User: The target is a DUF503 domain-containing protein from Bacillota.

Target sequence: MSHFIGTLIVELHIPQAHSLKEKRSVVKSVIARTREKFNVSVAEVDYHDMWQRAEIAVAVVSGSHTEVDRMLETILIFIQSSFSGDLISVNKEVL

Starting nanobody, numbered sequentially along the chain: DVQLVESGGGVVQPGGSLRLSCVASGYTVSTLGTGWYRQAPGKEREKVAHINISGGTWYADSAKGRFTISRDESKNTVYLQMNSLRPEDTAAYYCRALNPRRARFYWGQGTLVTVSS

Predicted complex (target, then binder):
Amino acid sequence: MSHFIGTLIVELHIPQAHSLKEKRSVVKSVIARTREKFNVSVAEVDYHDMWQRAEIAVAVVSGSHTEVDRMLETILIFIQSSFSGDLISVNKEVL
Amino acid sequence: DVQLVESGGGVVQPGGSLRLSCVASGYTVSTLGTGWYRQAPGKEREKVAHINISGGTWYADSAKGRFTISRDESKNTVYLQMNSLRPEDTAAYYCRALNPRRARFYWGQGTLVTVSS
């Protein structure tokens, strides 16, 4: 196989958000910065109506399994540092 | 892999203090988001505090103003300073860290805190 697709699904805890608007502002910022820094596909995929939870999905492609693994690790570190909350769950797959 | 070892638990009287330590191995503590959790007998495990990679902290309402989370990179350790302890703080305390390379959470085996007269 000459291509690998990596996915990362993370659930965020955003305890400082006290409205849907505040939560969405944090999530949009995380998504925009992640997309800009790594040139990857990123979207909010669940918990759209919750004030202090969000789920974000990331997808990357490479010709190297090792590079996919390295990219996902770097992205996960970046997401953790991109907001003042914490991660509730993480799911990684490489296809 | 990441291994986490908690220590510093014990028996204290109400109003006392304890400092819990979570020593990490396998990865540098500054590259991990770390949280402290506790579980009292017959209850669900609950989050008490966290410190993220950027150094941002959070505390549950039950801990706010009494507990302080911090880390010391030179000792590869995350601390939970617990002051003004109450009987309801009695629990096994666990640290949890995210291993970003494996994309998995790892738990220590816990340290017991008992607050009683």
């Amino acid at each position: 196989m000459s291509h690998f697709i990596g996915t990362l699904i993370v659930e965020l805890h955003i305890p400082q958000a006290h409205s849907l608007k505040e939560k969405r502002s944090v999530v949009k910022s995380v998504i925009a910065r992640t997309r800009e820094k790594f040139n990857v596909s990123v979207a909010e995929v669940d918990y759209h109506d919750m004030w202090q939870r969000a789920e974000i999905a990331v997808a990357v492609v490479s010709g190297s399994h090792t590079e996919v693994d390295r990219m996902l690790e770097t992205i996960l570190i970046f997401i953790q540092s991109s907001f003042s909350g914490d991660l509730i769950s993480v799911n990684k797959e490489v296809l | 892999d990441v291994q986490l070892v908690e220590s510093g638990g014990g028996v204290v009287q109400p109003g006392g203090s304890l400092r819990l330590s979570c020593v990490a191995s396998g990865y540098t503590v500054s590259t991990l988001g770390t949280g402290w959790y506790r579980q009292a007998p017959g209850k669900e495990r609950e989050k008490v505090a966290h410190i993220n990679i950027s150094g941002g902290t959070w505390y549950a309402d039950s801990a706010k103003g009494r507990f302080t989370i911090s880390r010391d990179e030179s000792k590869n350790t995350v601390y939970l300073q617990m002051n003004s302890l109450r009987p309801e703080d009695t629990a096994a305390y666990y640290c949890r860290a995210l291993n970003p390379r494996r994309a998995r959470f790892y738990w220590g085996q816990g340290t017991l805190v008992t607050v009683s007269s």

Advisor: All structures and effects here are computational, so each verdict rests on a prediction and not on an assay.

User: What happens with S54T in CDR2 and F105A in CDR3?

Advisor: This mutant ranks far worse than the parent, the starting design. The binder's Ser54 only grazes target Ser81, while its Phe105 lies along the target strand from Leu87 to Val90. The mutant has no reliable modelled placement. Losing the ring's nonpolar surface is a plausible cause, though the two mutations cannot be separated here.

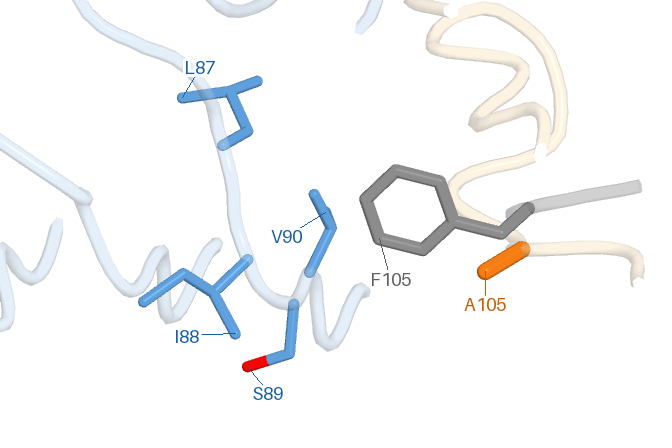
F105A beside target Leu87 to Val90, with the old side chain gray, the new one orange and target residues blue. Only one of the repeated predictions is pictured each time, with dashes for its possible hydrogen bonds; a bond that most other predictions lack is treated as absent in the text.

User: And F105G alone?

Advisor: It is predicted to be severely damaging. Glycine leaves no side chain to cover the target strand and makes the backbone more flexible, and the complex becomes uncertain. This position evidently matters on its own.

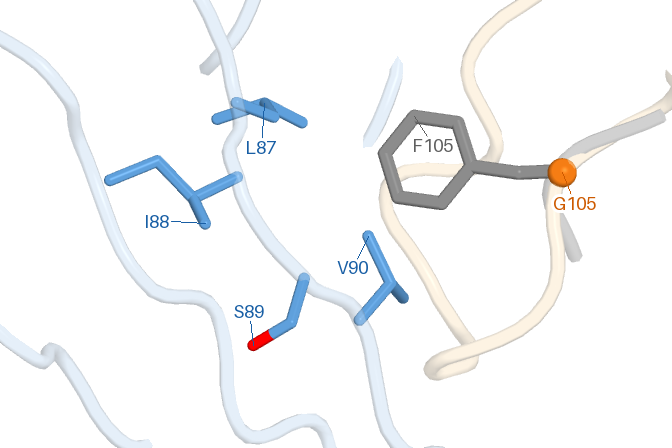
F105G, laid onto the parent's pose, beside target Leu87 to Val90.

User: What does R96L do in CDR3?

Advisor: Predicted affinity decreases sharply. The parent's Arg96 forms a salt bridge with target Asp86 and a hydrogen bond to the backbone of target Leu87. Leucine's side chain can make neither, which probably explains why no dependable binding arrangement emerges.

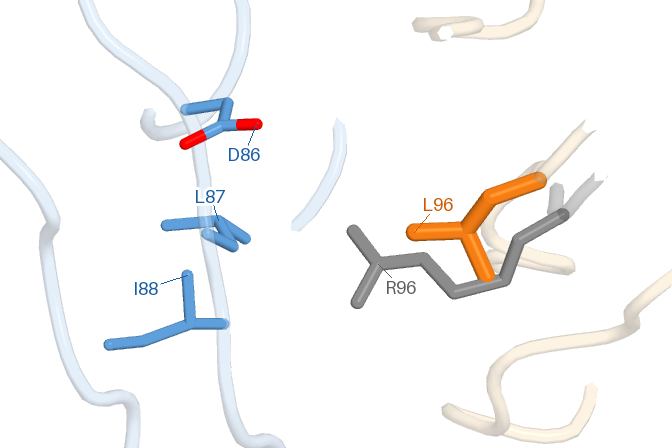
R96L near target Asp86, Leu87 and Ile88.

User: How about F105D?

Advisor: That mutant ranks far worse, and its position on the target is unresolved. Aspartate replaces the ring with a short, charged group, likely a poor match for a strand bearing the target's Leu87, Ile88 and Val90.

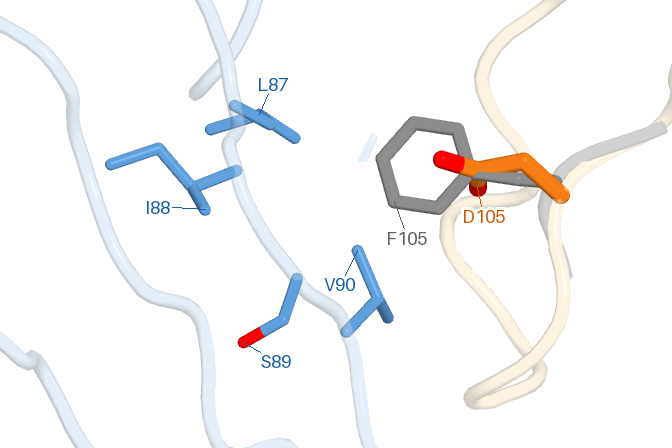
F105D, laid onto the parent's pose, next to target Leu87 to Val90.

User: And F105Y?

Advisor: It ranks worse, though less drastically. Tyr105 hydrogen-bonds to the target's Leu87 backbone and touches Leu87 and Ser89, but gives up Ile88 and Val90. Binder Ile53 gains target Ser81, while binder Pro100 loses target Leu76. The new polar bond apparently does not repay the lost hydrophobic contact.

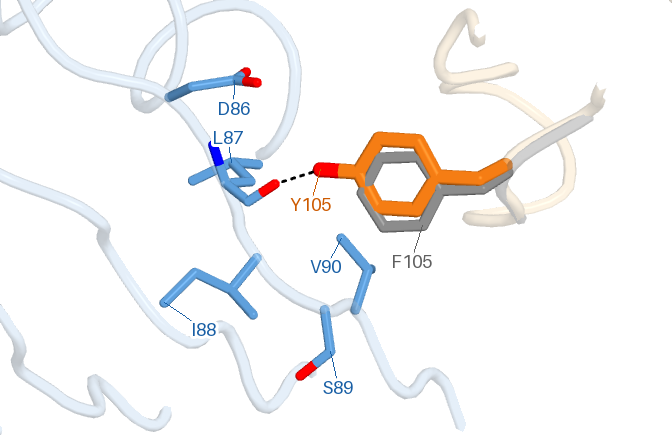
F105Y alongside target Asp86 to Val90.

User: What about N52Q in CDR2 with A103Y in CDR3?

Advisor: The pair is predicted to be damaging. Binder Asn52 hydrogen-bonds to the target's Phe83 backbone, whereas Gln52 rests against Ser81. Binder Ala103 touches only target Lys92, but Tyr103 also reaches Leu8, Leu72, Glu73, Leu76 and Val90, and hydrogen-bonds to the backbone at Asp69 and Glu73. More contact does not guarantee a better rank, and either mutation could be responsible.

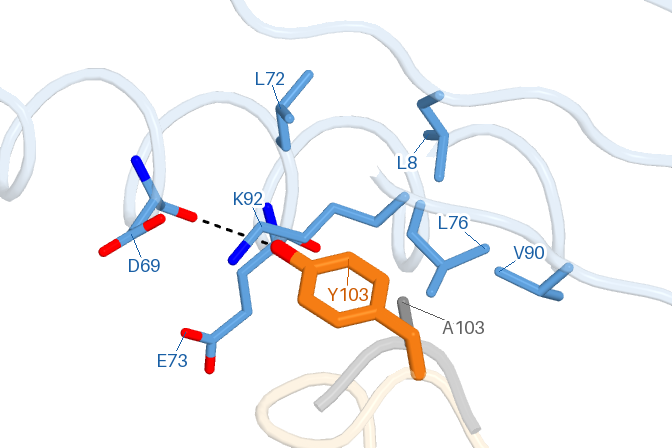
A103Y among target Leu8, Asp69, Leu72, Glu73, Leu76, Val90 and Lys92.

User: How does N52Y fare?

Advisor: Predicted affinity increases, and this mutant becomes the parent. Tyr52 trades the bond to the target's Phe83 backbone for contact with Gln80 and Ser81, where a broad ring may suit the end of the helix.

The surroundings rearrange too. In the binder's framework, Tyr37 meets target Asp86 and Lys47 hydrogen-bonds to the target's Gly85 backbone, while binder His50 lets go of Gly85. Binder Trp58 leaves target Pro15 and hydrogen-bonds to Ser84. The benefit may come partly from this resettling.

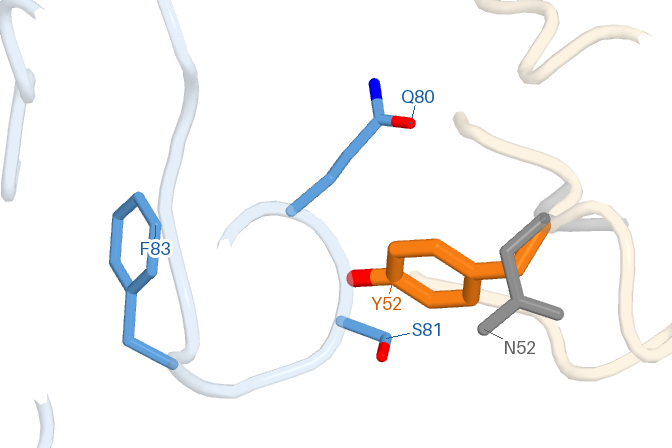
N52Y near target Gln80, Ser81 and Phe83, with the old binder laid onto the new pose.

User: What comes of T31L in CDR1 with R102E and F105L in CDR3?

Advisor: The combination is predicted to be advantageous, and all three mutations carry forward. Binder positions 31 and 102 have no consistent target contact before or after. Leu105 only brushes the strand that phenylalanine rested against, and binder Leu98 gains target Gln80. These contacts do not clearly explain the gain, but they suggest that position 105 can be hydrophobic without being aromatic.

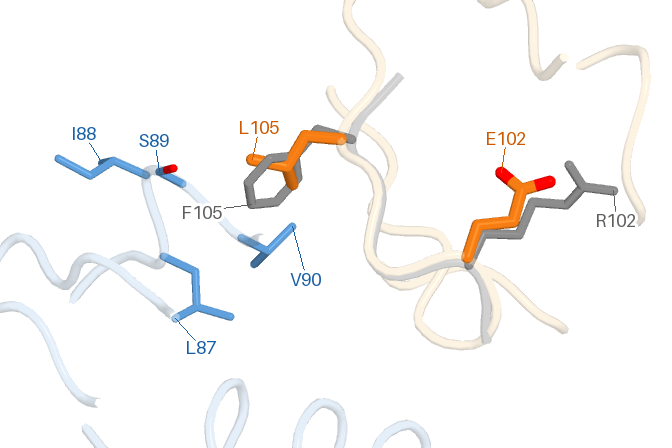
F105L and R102E, shown with target Leu87 to Val90.

User: What is the effect of R104F in CDR3?

Advisor: The mutant ranks far worse and has no trustworthy modelled complex. Binder Arg104 makes only glancing contact with target Val90, too little to explain the drop. Its charge or its influence on the loop's shape may matter.

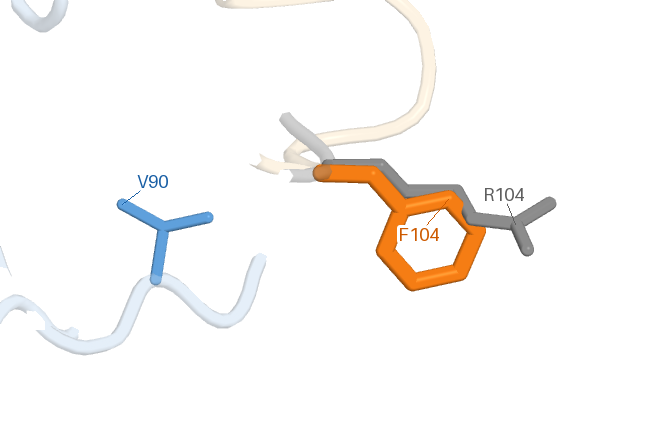
R104F near target Val90.

User: And A103W?

Advisor: Predicted affinity decreases greatly. The parent's small Ala103 sits against target Lys92, and with tryptophan the binder finds no convincing placement. The bulky ring may disturb how CDR3 seats, which would also fit the earlier mutant containing Tyr103.

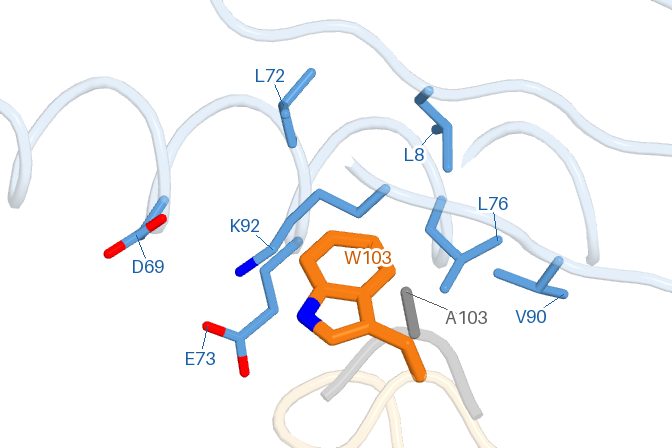
A103W amid target Leu8, Asp69, Leu72, Glu73, Leu76, Val90 and Lys92.

User: Suppose I53F and W58R in CDR2 are combined with R96S?

Advisor: Together they are predicted to be highly damaging. Binder Phe53 touches target Ile77 as isoleucine does, and Arg58 exchanges tryptophan's hydrogen bond with target Ser84 for one to the Phe83 backbone. Ser96 loses arginine's links to target Asp86 and Leu87, and binder Tyr37 loses its hydrogen bond to Asp86, although binder Leu105 settles closer to the strand. Given R96L, I suspect the missing arginine, but this mutant does not isolate it.

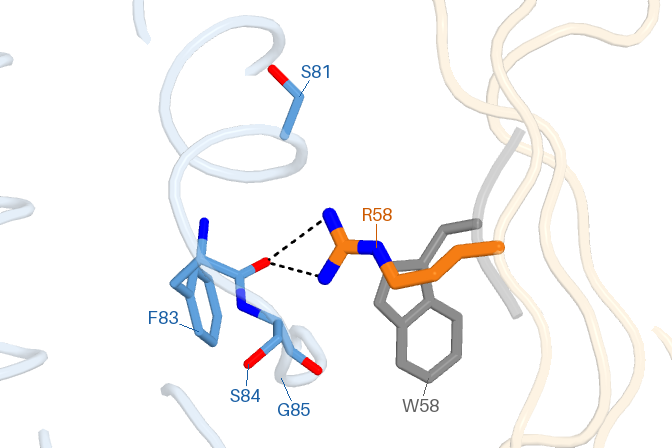
W58R near target Ser81, Phe83, Ser84 and Gly85.

User: What does G33F do in CDR1?

Advisor: It ranks worse than the parent. Binder Gly33 just skims target Gln80, while Phe33 presses against Ile77 and Gln80. The binder's His50 and Tyr52 lose their hold on Gln80, and its Trp58 loses the bond to target Ser84. The ring seems to crowd out its neighbours.

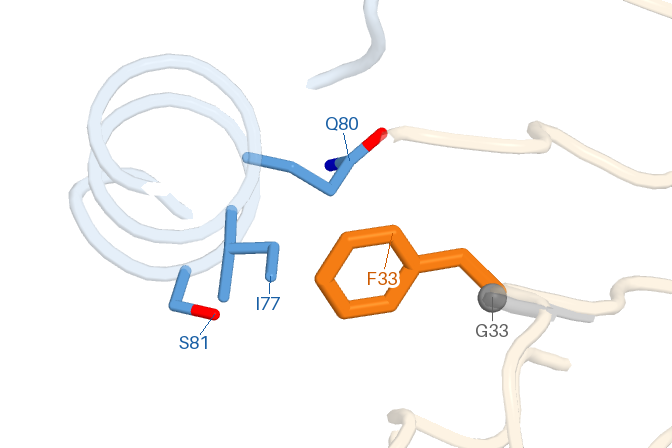
G33F beside target Ile77, Gln80 and Ser81.

User: And G33S with R101Q in CDR3?

Advisor: This pair is predicted to be tolerated, ranking about level with the parent, which stays. Binder Ser33 hydrogen-bonds to target Gln80. Gln101 drops arginine's contact with target Glu73 but keeps the backbone hydrogen bond to Lys92. Binder Lys47 loses contact with target Asp86, and the bonds from binder His50 to Gln80 and Trp58 to Ser84 disappear. Gains and losses may cancel.

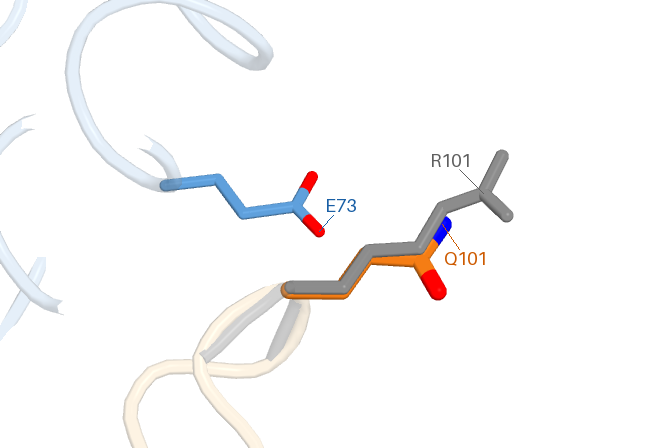
R101Q near target Glu73.

User: How do R96S, R101L and A103R fare together?

Advisor: Predicted affinity decreases steeply, and the binding arrangement cannot be modelled with confidence. The mutant removes the arginines facing target Asp86 and Glu73, and puts a long, positive side chain where alanine meets the target's positive Lys92. Any of these could contribute.

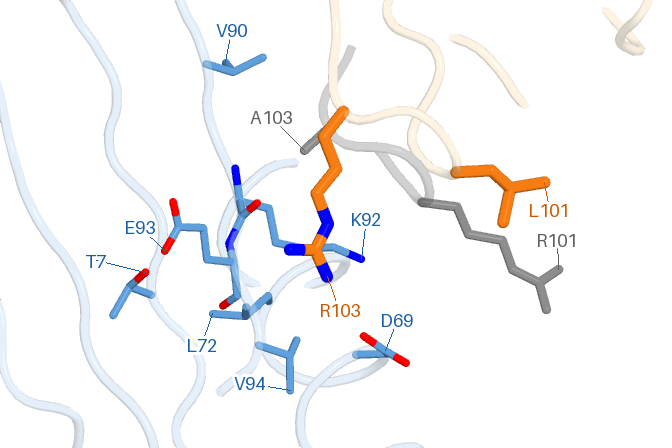
A103R and R101L, laid onto the parent's pose, with target residues including Asp69, Leu72, Val90 and Lys92.

User: What about T28S in CDR1 with S54D in CDR2?

Advisor: This mutant ranks better and becomes the parent. Neither binder position makes lasting contact with the target before or after, so the contacts offer no explanation. An effect on loop shape or overall charge is possible, and neither mutation can take the credit alone.

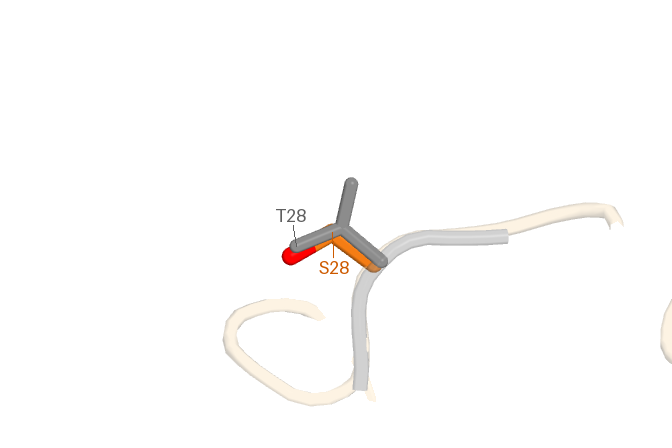
T28S, with no target residue close enough to be drawn.

User: And Y52V with R101G?

Advisor: The pair is predicted to be damaging and is not kept. Binder Val52 retains target Gln80 but loses Ser81. Gly101 keeps the backbone bond to target Lys92 but lacks the salt bridge that this parent's Arg101 makes with Glu73. Binder His50 loses its bond to target Gln80, while binder Lys47 gains a salt bridge with Asp86. Both shorter residues give up contact, so either may account for the decline.

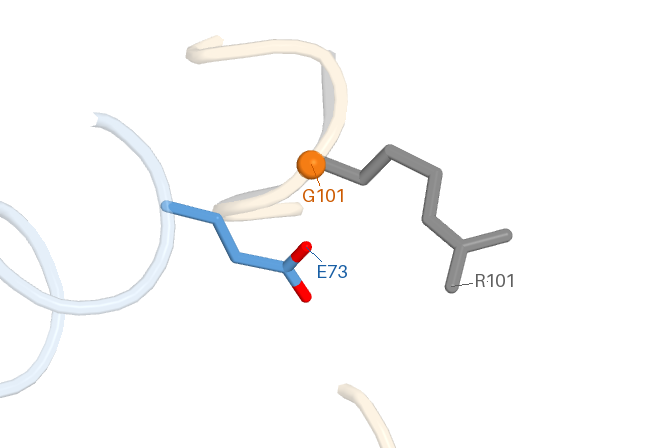
R101G near target Glu73.

User: Which design is best overall, and what does this target want from a binder?

Advisor: The best carries T28S, T31L, N52Y, S54D, R102E and F105L. It ranks far better than the starting design, and its interface is predicted with confidence.

Final sequence: DVQLVESGGGVVQPGGSLRLSCVASGYSVSLLGTGWYRQAPGKEREKVAHIYIDGGTWYADSAKGRFTISRDESKNTVYLQMNSLRPEDTAAYYCRALNPREARLYWGQGTLVTVSS

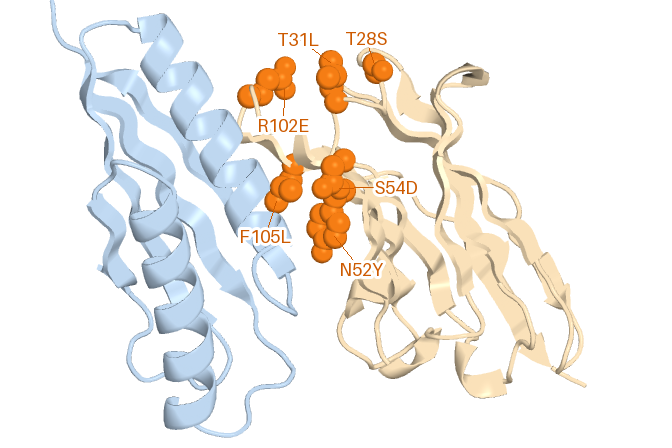
The whole final complex, with the target pale blue, the binder pale orange and side chains that differ from the start as orange spheres.

The predictions favor polar partners for the target's Ser84 to Leu87 stretch. Binder Arg96 has the strongest support, pairing with Asp86 and the Leu87 backbone, and every mutant lacking it ranks far worse. Binder Tyr37, Lys47 and Trp58 add hydrogen bonds to Asp86, the Gly85 backbone and Ser84, respectively.

Along the target helix, they favor tyrosine at binder position 52, against Gln80 and Ser81, the only improvement traced to a single mutation. Binder Ile53, Leu98 and Pro100 cover the hydrophobic Leu76 and Ile77, although their individual importance is untested. Binder His50 bonds to target Gln80 and Arg101 pairs with Glu73, though a mutant lacking both contacts holds its rank.

The predictions also favor a sizeable nonpolar side chain at binder position 105, phenylalanine or leucine, and small residues at 33 and 103. They argue against tiny or polar replacements at 105, bulky rings at 33 or 103, and phenylalanine in place of Arg104, even where a larger residue adds contacts.